User: The target is DNA replication complex GINS protein PSF1 from Folsomia candida, and its site mixes exposed hydrocarbon with charged side chains. How can a binder cover the greasy parts without stranding charges away from water?

The target sequence is: MFGERSFELVKDVERQMTGCVTGVPTYDENGVRQVLDEMQLLFDQNQKDYNRIGQKVNQNDVTENLDVTMNSSTSTGAQGEAAGVYLRHTALERNKDCLLAYMSTRLERIRDLRWIKGSVLPEADQNNMTEQELQYFTDYNKILANYMRDIGVDGDFDGLDLTEHMEPPKSHMVYFKVLKEYGEFEPEDGKIIVLRKNCVHHLPKYQCETLIRQGVIEILTE

The starting minibinder, 87 residues long, is: SEKEEYKKEARELDAQLKEAIKNGDKEKAKKLILALIKVLYKLGKAKSAQYYLYKAIKLGDLEFVIAVIKLMKKLEIENGGSKSFFS

This is the structural model for those sequences.
């Protein structure tokens, strides 16, 4: 029972990929759903066991509640419930790995299809893909087209002035924290802002480049 | 201390997450889940972060759930890959 559905999901995709070397098998949404449902069930059973073992359910402080329960399981694992929690946790981790393997296998095939069939997929392949996988294929095509154009510029393949076509990306806004007291900063097209140490601001990334080089700000990653 | 600031941030994010879920604001909830998981990993609370994966499953967006799993895997490698049995 533990992780059998997720293992079958991976085995099925591998088998189907062997039999269909020039296409992508139909996305098994029901199989993915079944794995997620199993994960939710196993997690809920673990939460019930934590409550029974600990009796001190603290739902308002999740930073302490879950970790305290796991840390104390070795001290009073008086019943087989601690062993059950560890087995279910292991199954949850295996299910996560299997889901990622399933998705990765499909995305690898989708990348291969770009090289086999070009930038426009036959409708049959598109019908087997999710909207997210189709978006991935589209994004992959854009990345490849930009890379090939950049190689062409280095190789002087056309006489076009590509700097006219190399606009900054649409304003990609970033959050940043100010590391040093800087004072007033005037972003392009914006009001003057005061960069105080430890304050967080939200500005387009291209406006932040000088401040990053000067060590004034640190980009907060997503 | 720095740990106490992260704990305060986690509690504030969790409170906002509860409100976003109550209001049905799924997009804000997704952002809050990601931010919470990052803070909890900085606190060394990977087990607590698991709770928010299952919150993400309840939102019903399969692609978001996969994104959360990928983030957690990345953070485990960055912060604690050597803490595994074979590290």
């Amino acid at each position: 029972m533990f992780g059998e559905r997720s293992f079958e999901l991976v085995k099925d995709v591998e088998r189907q990929m062997t039999g269909c070397v020039t296409g992508v098998p139909t996305y098994d949404e029901n199989g993915v759903r079944q794995v997620l449902d199993e994960m939710q069930l196993l997690f809920d059973q673990n939460q019930k066991d934590y409550n029974r073992i600990g009796q001190k359910v603290n739902q308002n402080d999740v930073t302490e509640n879950l970790d305290v329960t796991m840390n104390s399981s070795t001290s009073t694992g008086a019943q087989g419930e601690a062993a059950g929690v560890y087995l279910r946790h292991t199954a949850l981790e295996r299910n996560k790995d299997c889901l990622l393997a399933y998705m990765s296998t499909r995305l690898e095939r989708i990348r291969d299809l770009r090289w086999i069939k070009g930038s426009v997929l036959p409708e049959a392949d598109q019908n087997n893909m999710t909207e997210q996988e189709l978006q991935y294929f589209t994004d992959y095509n854009k990345i490849l087209a930009n890379y090939m154009r950049d190689i062409g510029v280095d190789g002087d393949f056309d006489g076009l002035d590509l700097t006219e076509h190399m606009e900054p990306p649409k304003s990609h806004m970033v959050y940043f924290k100010v590391l040093k007291e800087y004072g007033e900063f005037e972003p392009e097209d914006g009001k003057i802002i005061v960069l105080r140490k430890n304050c967080v601001h939200h500005l387009p990334k291209y406006q932040c480049e000088t401040l990053i080089r000067q060590g004034v700000i640190e980009i907060l990653t997503e | 201390s720095e740990k106490e600031e992260y704990k305060k941030e986690a509690r504030e994010l969790d409170a906002q997450l509860k409100e976003a879920i109550k209001n049905g604001d799924k997009e804000k909830a997704k952002k809050l889940i990601l931010a919470l998981i990052k803070v909890l990993y900085k606190l060394g609370k990977a087990k607590s972060a698991q709770y928010y994966l299952y919150k993400a499953i309840k939102l019903g967006d399969l692609e978001f759930v996969i994104a959360v799993i990928k983030l957690m895997k990345k953070l485990e490698i960055e912060n604690g890959g050597s803490k595994s049995f074979f590290s």

Advisor: It has to balance nonpolar packing against polar pairing while keeping its own fold. Each candidate carries substitutions in the binder and is compared with the parent, the best design so far. All structures and binding effects here are computed, not measured.

User: What happens with Lys45→His and Lys47→Ile?

Advisor: Predicted affinity decreases. Both lysines only graze the target. His45, in a loop, packs on target Leu66 and hydrogen-bonds to its backbone, while Ile47, in helix 3, just brushes target Tyr50. Binder Gln50 loses its hydrogen bond to target Lys96, which may outweigh the gains. The parent stays.

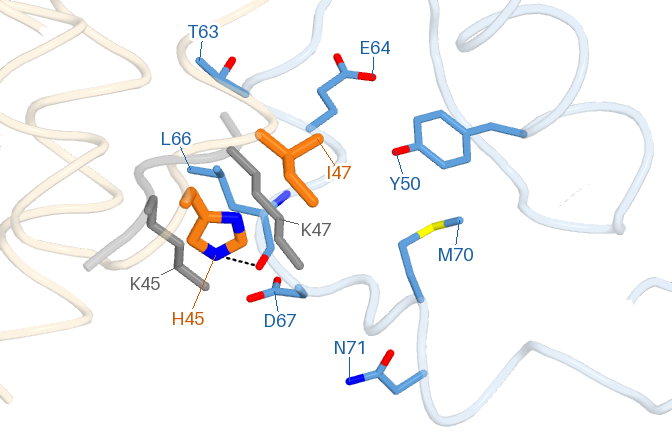
Lys45→His and Lys47→Ile near target Tyr50 and Leu66, with old side chains gray, new ones orange and target residues blue. These views use one predicted model apiece and draw its polar contacts as dashes; some don't hold up in repeat predictions, and the text doesn't count them.

User: And Lys47→Phe with Lys70→Ala?

Advisor: The predicted effect is neutral, so neither is kept. Phe47 packs against target Tyr50 and Val57, but Ala70, in helix 4, hardly reaches target Leu100, where the lysine rested. Binder Gln50 again loses its hydrogen bond. Gains and losses may cancel.

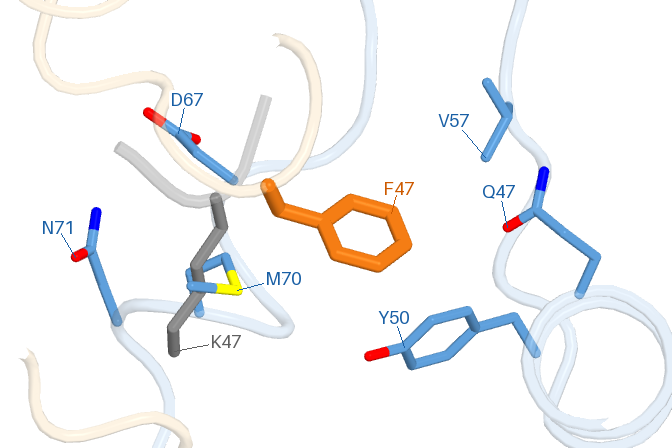
Lys47→Phe beside target Tyr50 and Val57.

User: What about Lys38→Arg and Lys70→Thr?

Advisor: Predicted affinity decreases sharply, and no reliable binding arrangement emerges. In the parent, Lys38 of helix 2 skims target Thr221 and Glu222. Lost packing on target Leu100 seems an insufficient explanation, since alanine at 70 is tolerated. Branched threonine suits helices poorly, but either substitution could be responsible.

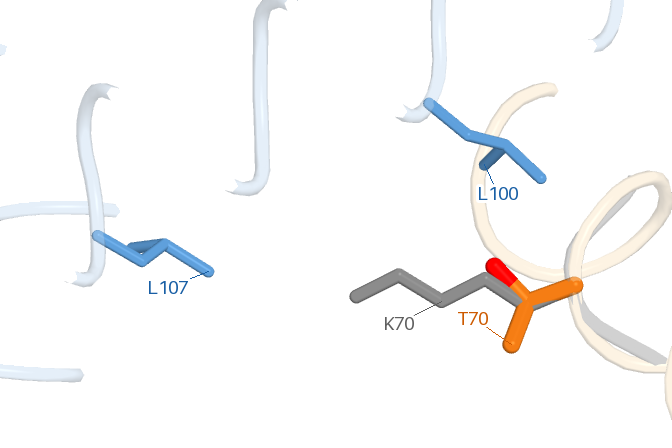
Lys70→Thr, overlaid on the parent's pose, near target Leu100 and Leu107.

User: How do Asp14→Met and Tyr51→Val fare?

Advisor: The predicted effect is strongly negative, with no dependable placement on the target. In the parent, Asp14 of helix 1 lies against target Val62, and Tyr51 of helix 3 against target Phe43. Valine is short and lacks a ring, so lost aromatic packing is a plausible cause, though untested alone.

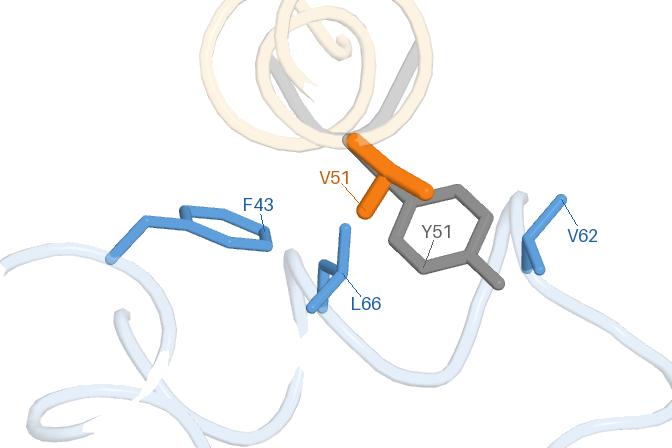
Tyr51→Val, overlaid on the parent's pose, near target Phe43 and Val62.

User: What of Lys7→Gly with Lys38→Met?

Advisor: Predicted affinity decreases. Position 7 has no lasting target contact either way, and Met38 gives up the lysine's faint ones. The binder shifts, adding packing through its Leu62 and Ile66 but losing the hydrogen bond from its Glu63 to target Gln132. Glycine may also loosen helix 1.

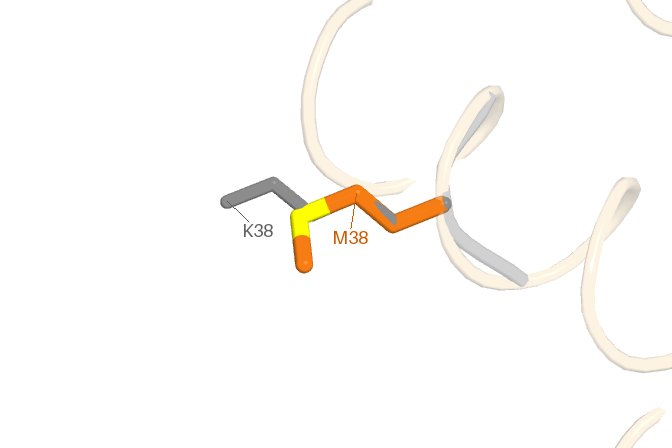
Lys38→Met, with the parent overlaid on the new pose and no target residue close enough to draw.

User: What do Ser48→Leu and Gln50→Lys do?

Advisor: They have a large negative predicted effect, leaving the binder's position uncertain. Both sit in helix 3, where Ser48 grazes target Val62 and Leu66, and Gln50 hydrogen-bonds to target Lys96. Lys50 would bring two positive charges together, and bulkier Leu48 might crowd its neighbors.

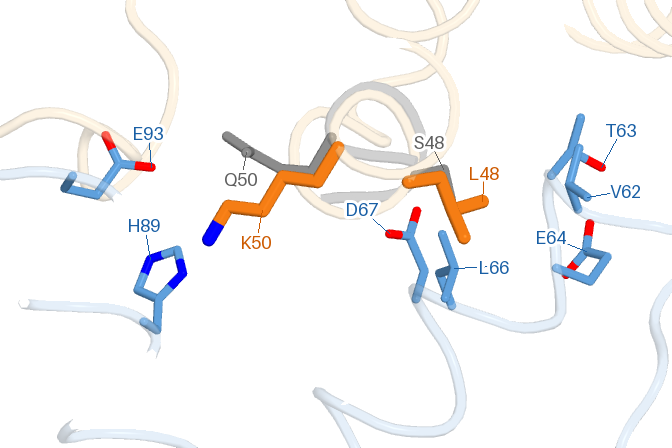
Gln50→Lys and Ser48→Leu, overlaid on the parent's pose, near target Val62, Leu66 and Glu93.

User: And Arg11→Phe with Ile69→Arg?

Advisor: Predicted affinity decreases steeply, and no convincing complex forms. Arg11, in helix 1, only brushes target Asp61 and Thr63, whereas Ile69, in helix 4, packs on target Lys96 and Leu100. Arginine there would put a positive charge against a lysine and a leucine, making it the likelier culprit.

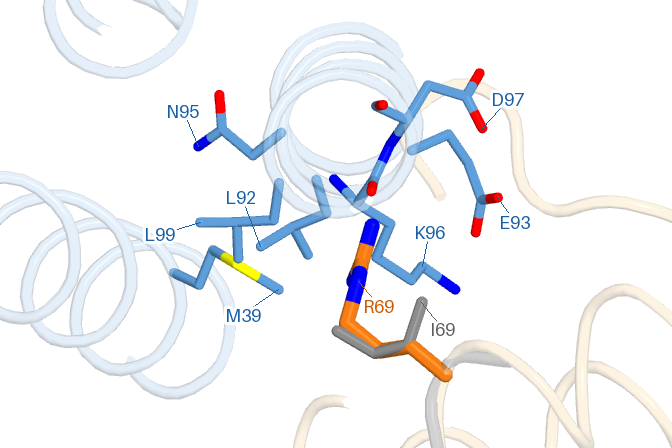
Ile69→Arg, overlaid on the parent's pose, near target Lys96 and Leu99.

User: How about Gln50→Glu and Leu62→Pro?

Advisor: Predicted affinity increases, and this candidate becomes the parent. Glu50 replaces the hydrogen bond to target Lys96 with a salt bridge, despite the like charge of nearby target Glu93. That fits the poor showing of Lys50. Position 62 trades contact with target Glu29 for Arg33 and Leu36, and it begins helix 4, where proline's rigid ring is easily accommodated. Either could supply the gain, which survives lost contacts at binder Glu63 and Lys70.

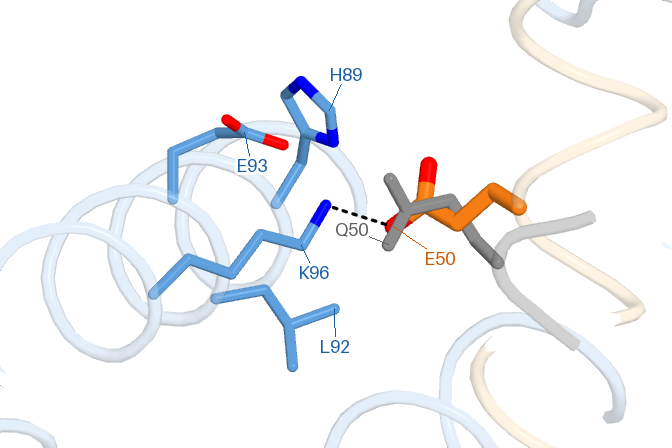
Gln50→Glu beside target Glu93 and Lys96.

User: What comes of Glu63→Phe with Met72→Gln?

Advisor: The predicted effect is positive, and both carry forward. In helix 4, Glu63 hydrogen-bonds to target Tyr27 and packs on target Gln132. Phe63 keeps only the packing, perhaps profiting from having no charge to desolvate. Gln72 grazes target Lys96, where methionine has no steady partner. Binder Ile57 also gains packing on target Leu36, so the credit cannot be assigned.

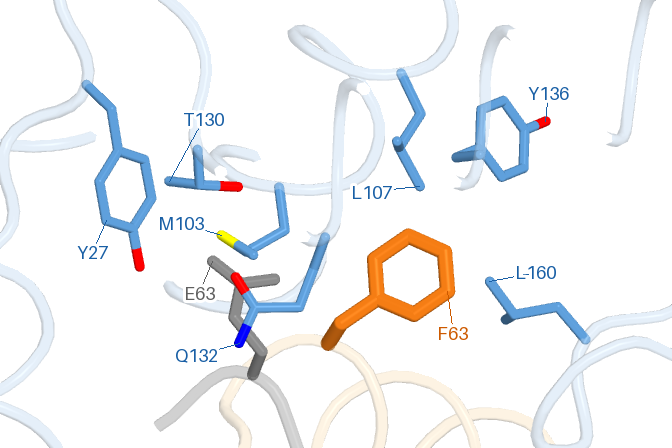
Glu63→Phe among target Tyr27, Met103, Leu107 and Gln132.

User: And Lys47→Val with Ile57→Ala?

Advisor: Predicted affinity is essentially unchanged, and the parent stands. Val47 makes glancing contacts, including target Phe43 and Tyr50, where the lysine has nothing stable. Ala57, in helix 3, loses isoleucine's packing on target Leu36 and Met39. The binder shifts, and new contacts from its Lys45 and Glu50 may compensate.

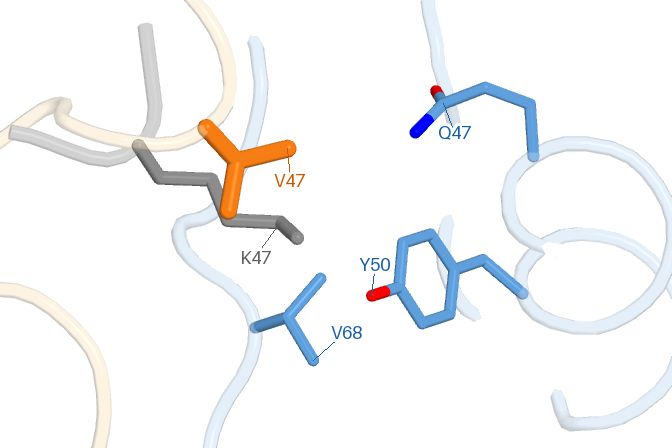
Lys47→Val near target Gln47, Tyr50 and Val68.

User: What about Leu34→Glu and Asp61→Glu?

Advisor: The predicted effect is negligible, and neither is retained. Glu34, in helix 2, brushes target Thr221, where leucine has no steady contact. Glu61, in the loop before helix 4, loses aspartate's light touch on target Gln132. Both positions appear peripheral in this pose.

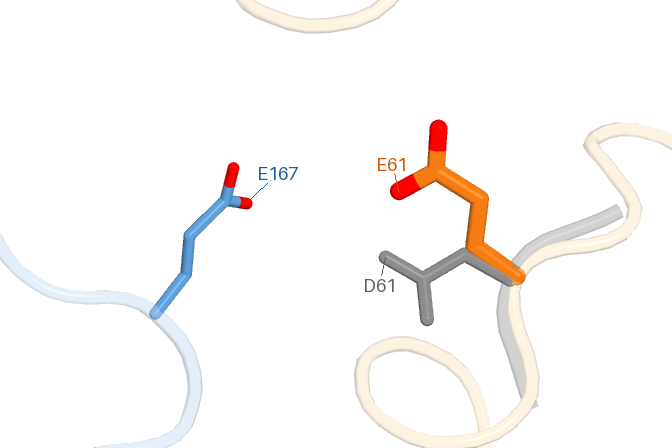
Asp61→Glu near target Glu167, with the parent overlaid on the new pose.

User: How does Arg11→Phe do alongside Lys47→Met?

Advisor: Predicted affinity holds level, leaving the parent in place. As the binder shifts, position 11 moves from target Leu66 to Asp61 and Val62, while Met47 gains packing on target Tyr50 and Leu66. Tolerance of Phe11 here supports blaming Arg69 earlier, although the parent differs.

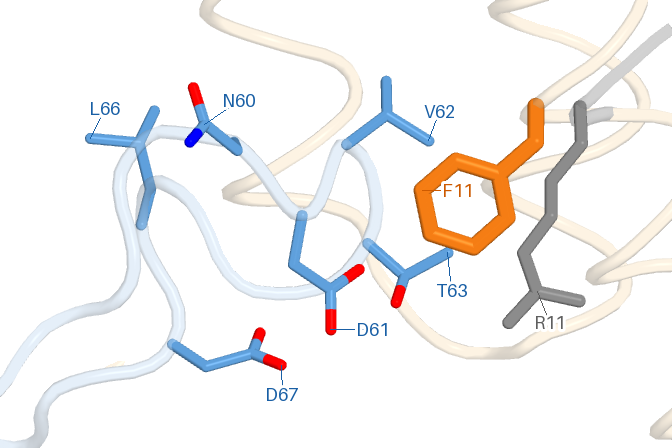
Arg11→Phe near target Asp61, Val62 and Leu66.

User: What follows from Ile66→Pro and Lys70→Arg?

Advisor: A large decrease in predicted affinity. Ile66 packs on target Leu99, Leu100 and Met103; Pro66 loses Leu100, and Arg70 scarcely keeps the lysine's contact with that same leucine. The binder moves, pulling its Pro62 off target Leu36. Position 66 lies within helix 4, where proline's missing backbone hydrogen-bond donor could distort the helix.

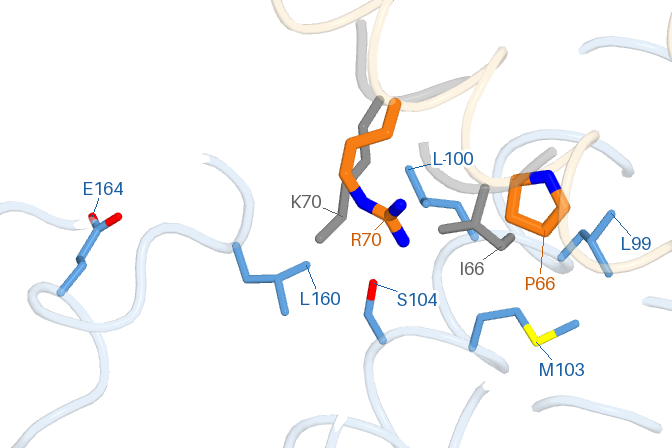
Lys70→Arg and Ile66→Pro near target Leu99, Leu100 and Met103.

User: And Arg11→Glu with Phe86→His?

Advisor: There is no appreciable predicted effect, so the parent remains. Glu11 gives up packing on target Leu66 and sits near the like charge of target Asp61. His86, in the tail, loses a faint contact with target Met70. In the shifted pose, a salt bridge from binder Lys45 to target Glu64 may offset these costs.

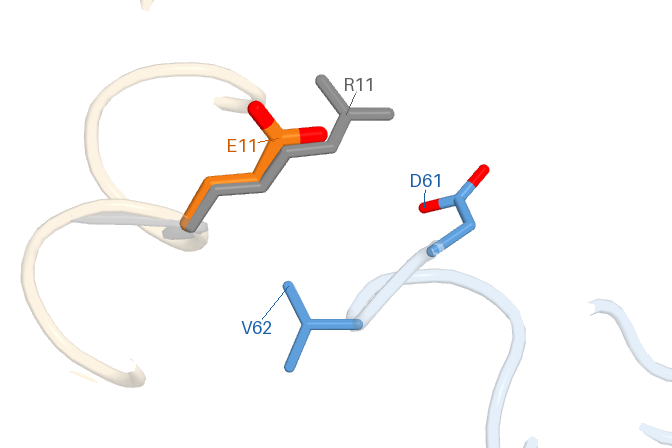
Arg11→Glu near target Asp61 and Val62, with the parent overlaid on the new pose.

User: What about Leu53→Arg and Phe86→Leu?

Advisor: The predicted effect is heavily negative, and the binder finds no trustworthy pose. Leu53, in helix 3, packs against target Lys96, which arginine would be expected to repel. Since Phe86 only grazes target Met70 and tolerates histidine, Arg53 is the stronger suspect.

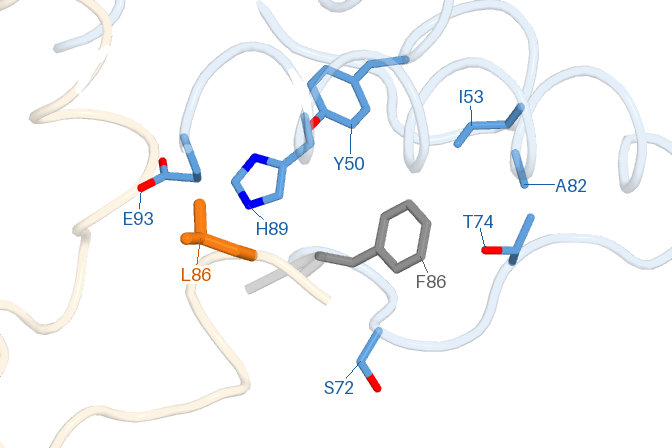
Phe86→Leu, overlaid on the parent's pose, near target Tyr50, Ile53 and His89.

User: How do Ile66→Ala and Lys83→Pro turn out?

Advisor: Predicted affinity increases, making this the new parent. Ala66 keeps target Met103 but gives up Leu99 and Leu100, and loop position 83 has no steady target contact before or after. The contacts do not explain the gain. Alanine, unlike proline, favors helices and may let helix 4 settle comfortably, or Pro83 may stiffen the tail.

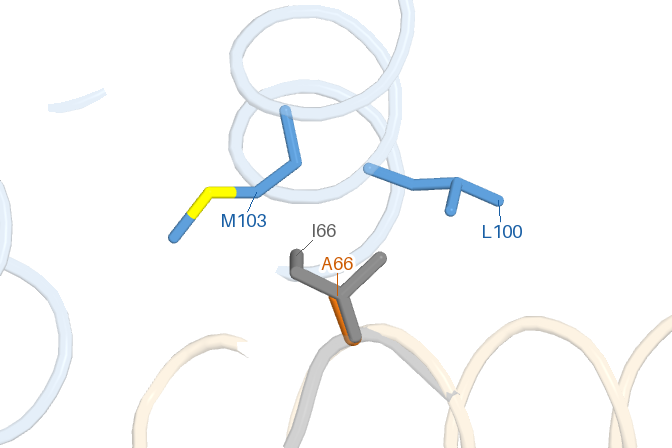
Ile66→Ala near target Leu100 and Met103, with the parent overlaid on the new pose.

User: What happens with Glu9→Asp and Ala10→Val?

Advisor: Predicted affinity stays about the same, and neither is adopted. In helix 1, the shorter Asp9 loses glutamate's salt bridge to target Lys177 and packing on target Asn198. Val10 packs on target Leu66, where alanine only skims target Val62 and Thr63. The binder shifts, apparently exchanging one set of contacts for another.

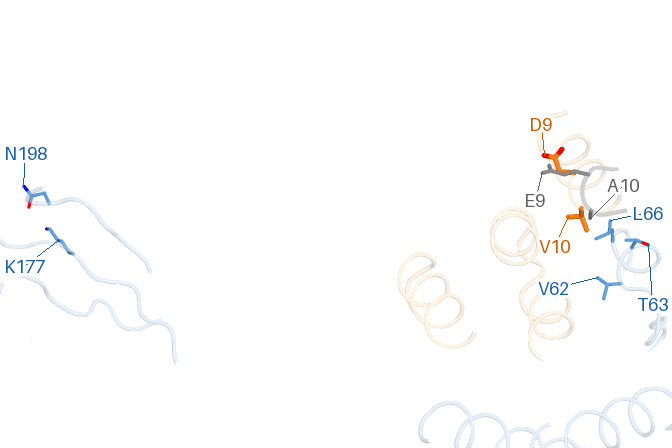
Ala10→Val and Glu9→Asp near target Leu66, Lys177 and Asn198.

User: And Tyr54→Asn with Phe63→Met?

Advisor: The predicted effect is neutral, so the parent is kept. Tyr54, in helix 3, packs on target Met39, Gln40, Phe43 and Leu92; Asn54 retains only Phe43. Phe63 in this parent touches target Met103, Leu107, Thr130, Gln132 and Glu133; Met63 keeps Leu107 and Gln132. New packing from binder Ile57, Lys70 and Phe85 may compensate, and neither ring seems indispensable.

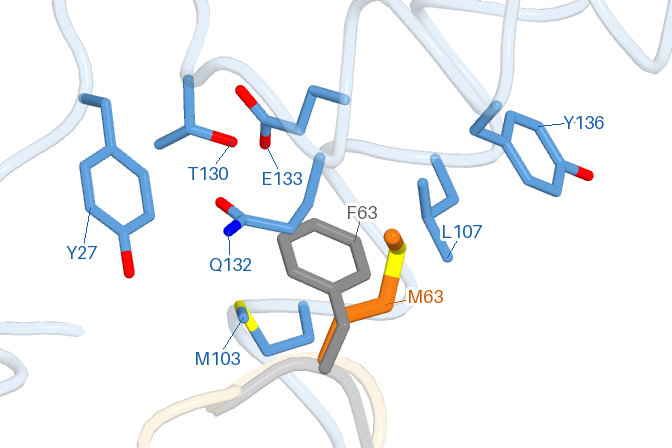
Phe63→Met among target Met103, Leu107 and Gln132.

User: Which design is best overall?

Advisor: The one carrying Gln50→Glu, Leu62→Pro, Glu63→Phe, Ile66→Ala, Met72→Gln and Lys83→Pro. Its predicted affinity is far higher than the starting design's, and its interface is modelled with confidence.

Its sequence is: SEKEEYKKEARELDAQLKEAIKNGDKEKAKKLILALIKVLYKLGKAKSAEYYLYKAIKLGDPFFVAAVIKLQKKLEIENGGSPSFFS

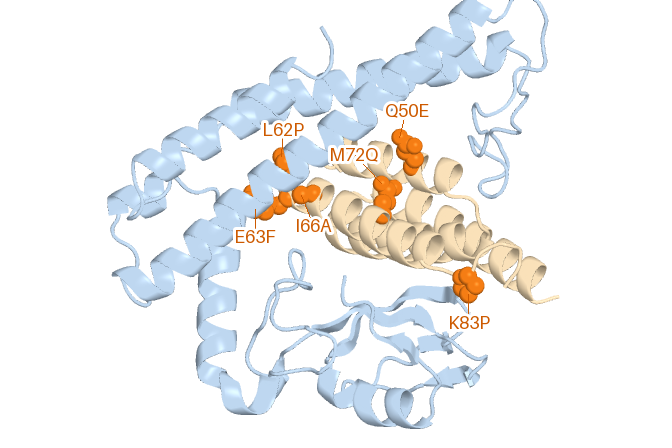
The final complex, with the target pale blue, the binder pale orange and side chains that differ from the start as orange spheres.

User: So what does this target want from a binder?

Advisor: The predictions favor nonpolar packing from helices 3 and 4, with matched charges alongside. Around target Lys96, that means an acid at binder position 50 and hydrophobic side chains at 53 and 69, with binder Lys73 pairing with target Asp97. They also favor Pro62 against target Val32 and Leu36, an uncharged, greasy residue at 63 by target Leu107, and small Ala66 against target Met103. Binder Tyr51 and Tyr54 cover target Phe43, though 54 can shrink.

Helices 1 and 2 add contacts around target Tyr175, Lys177 and Asn198, of which the salt bridge from binder Glu9 appears replaceable. Extra hydrophobic contact at binder position 47 brings no net predicted gain.

The predictions argue against positive charge at binder positions 50, 53 and 69, proline at 66 and, more tentatively, valine at 51 or replacing Lys38. Because substitutions come in pairs, each preference remains an inference.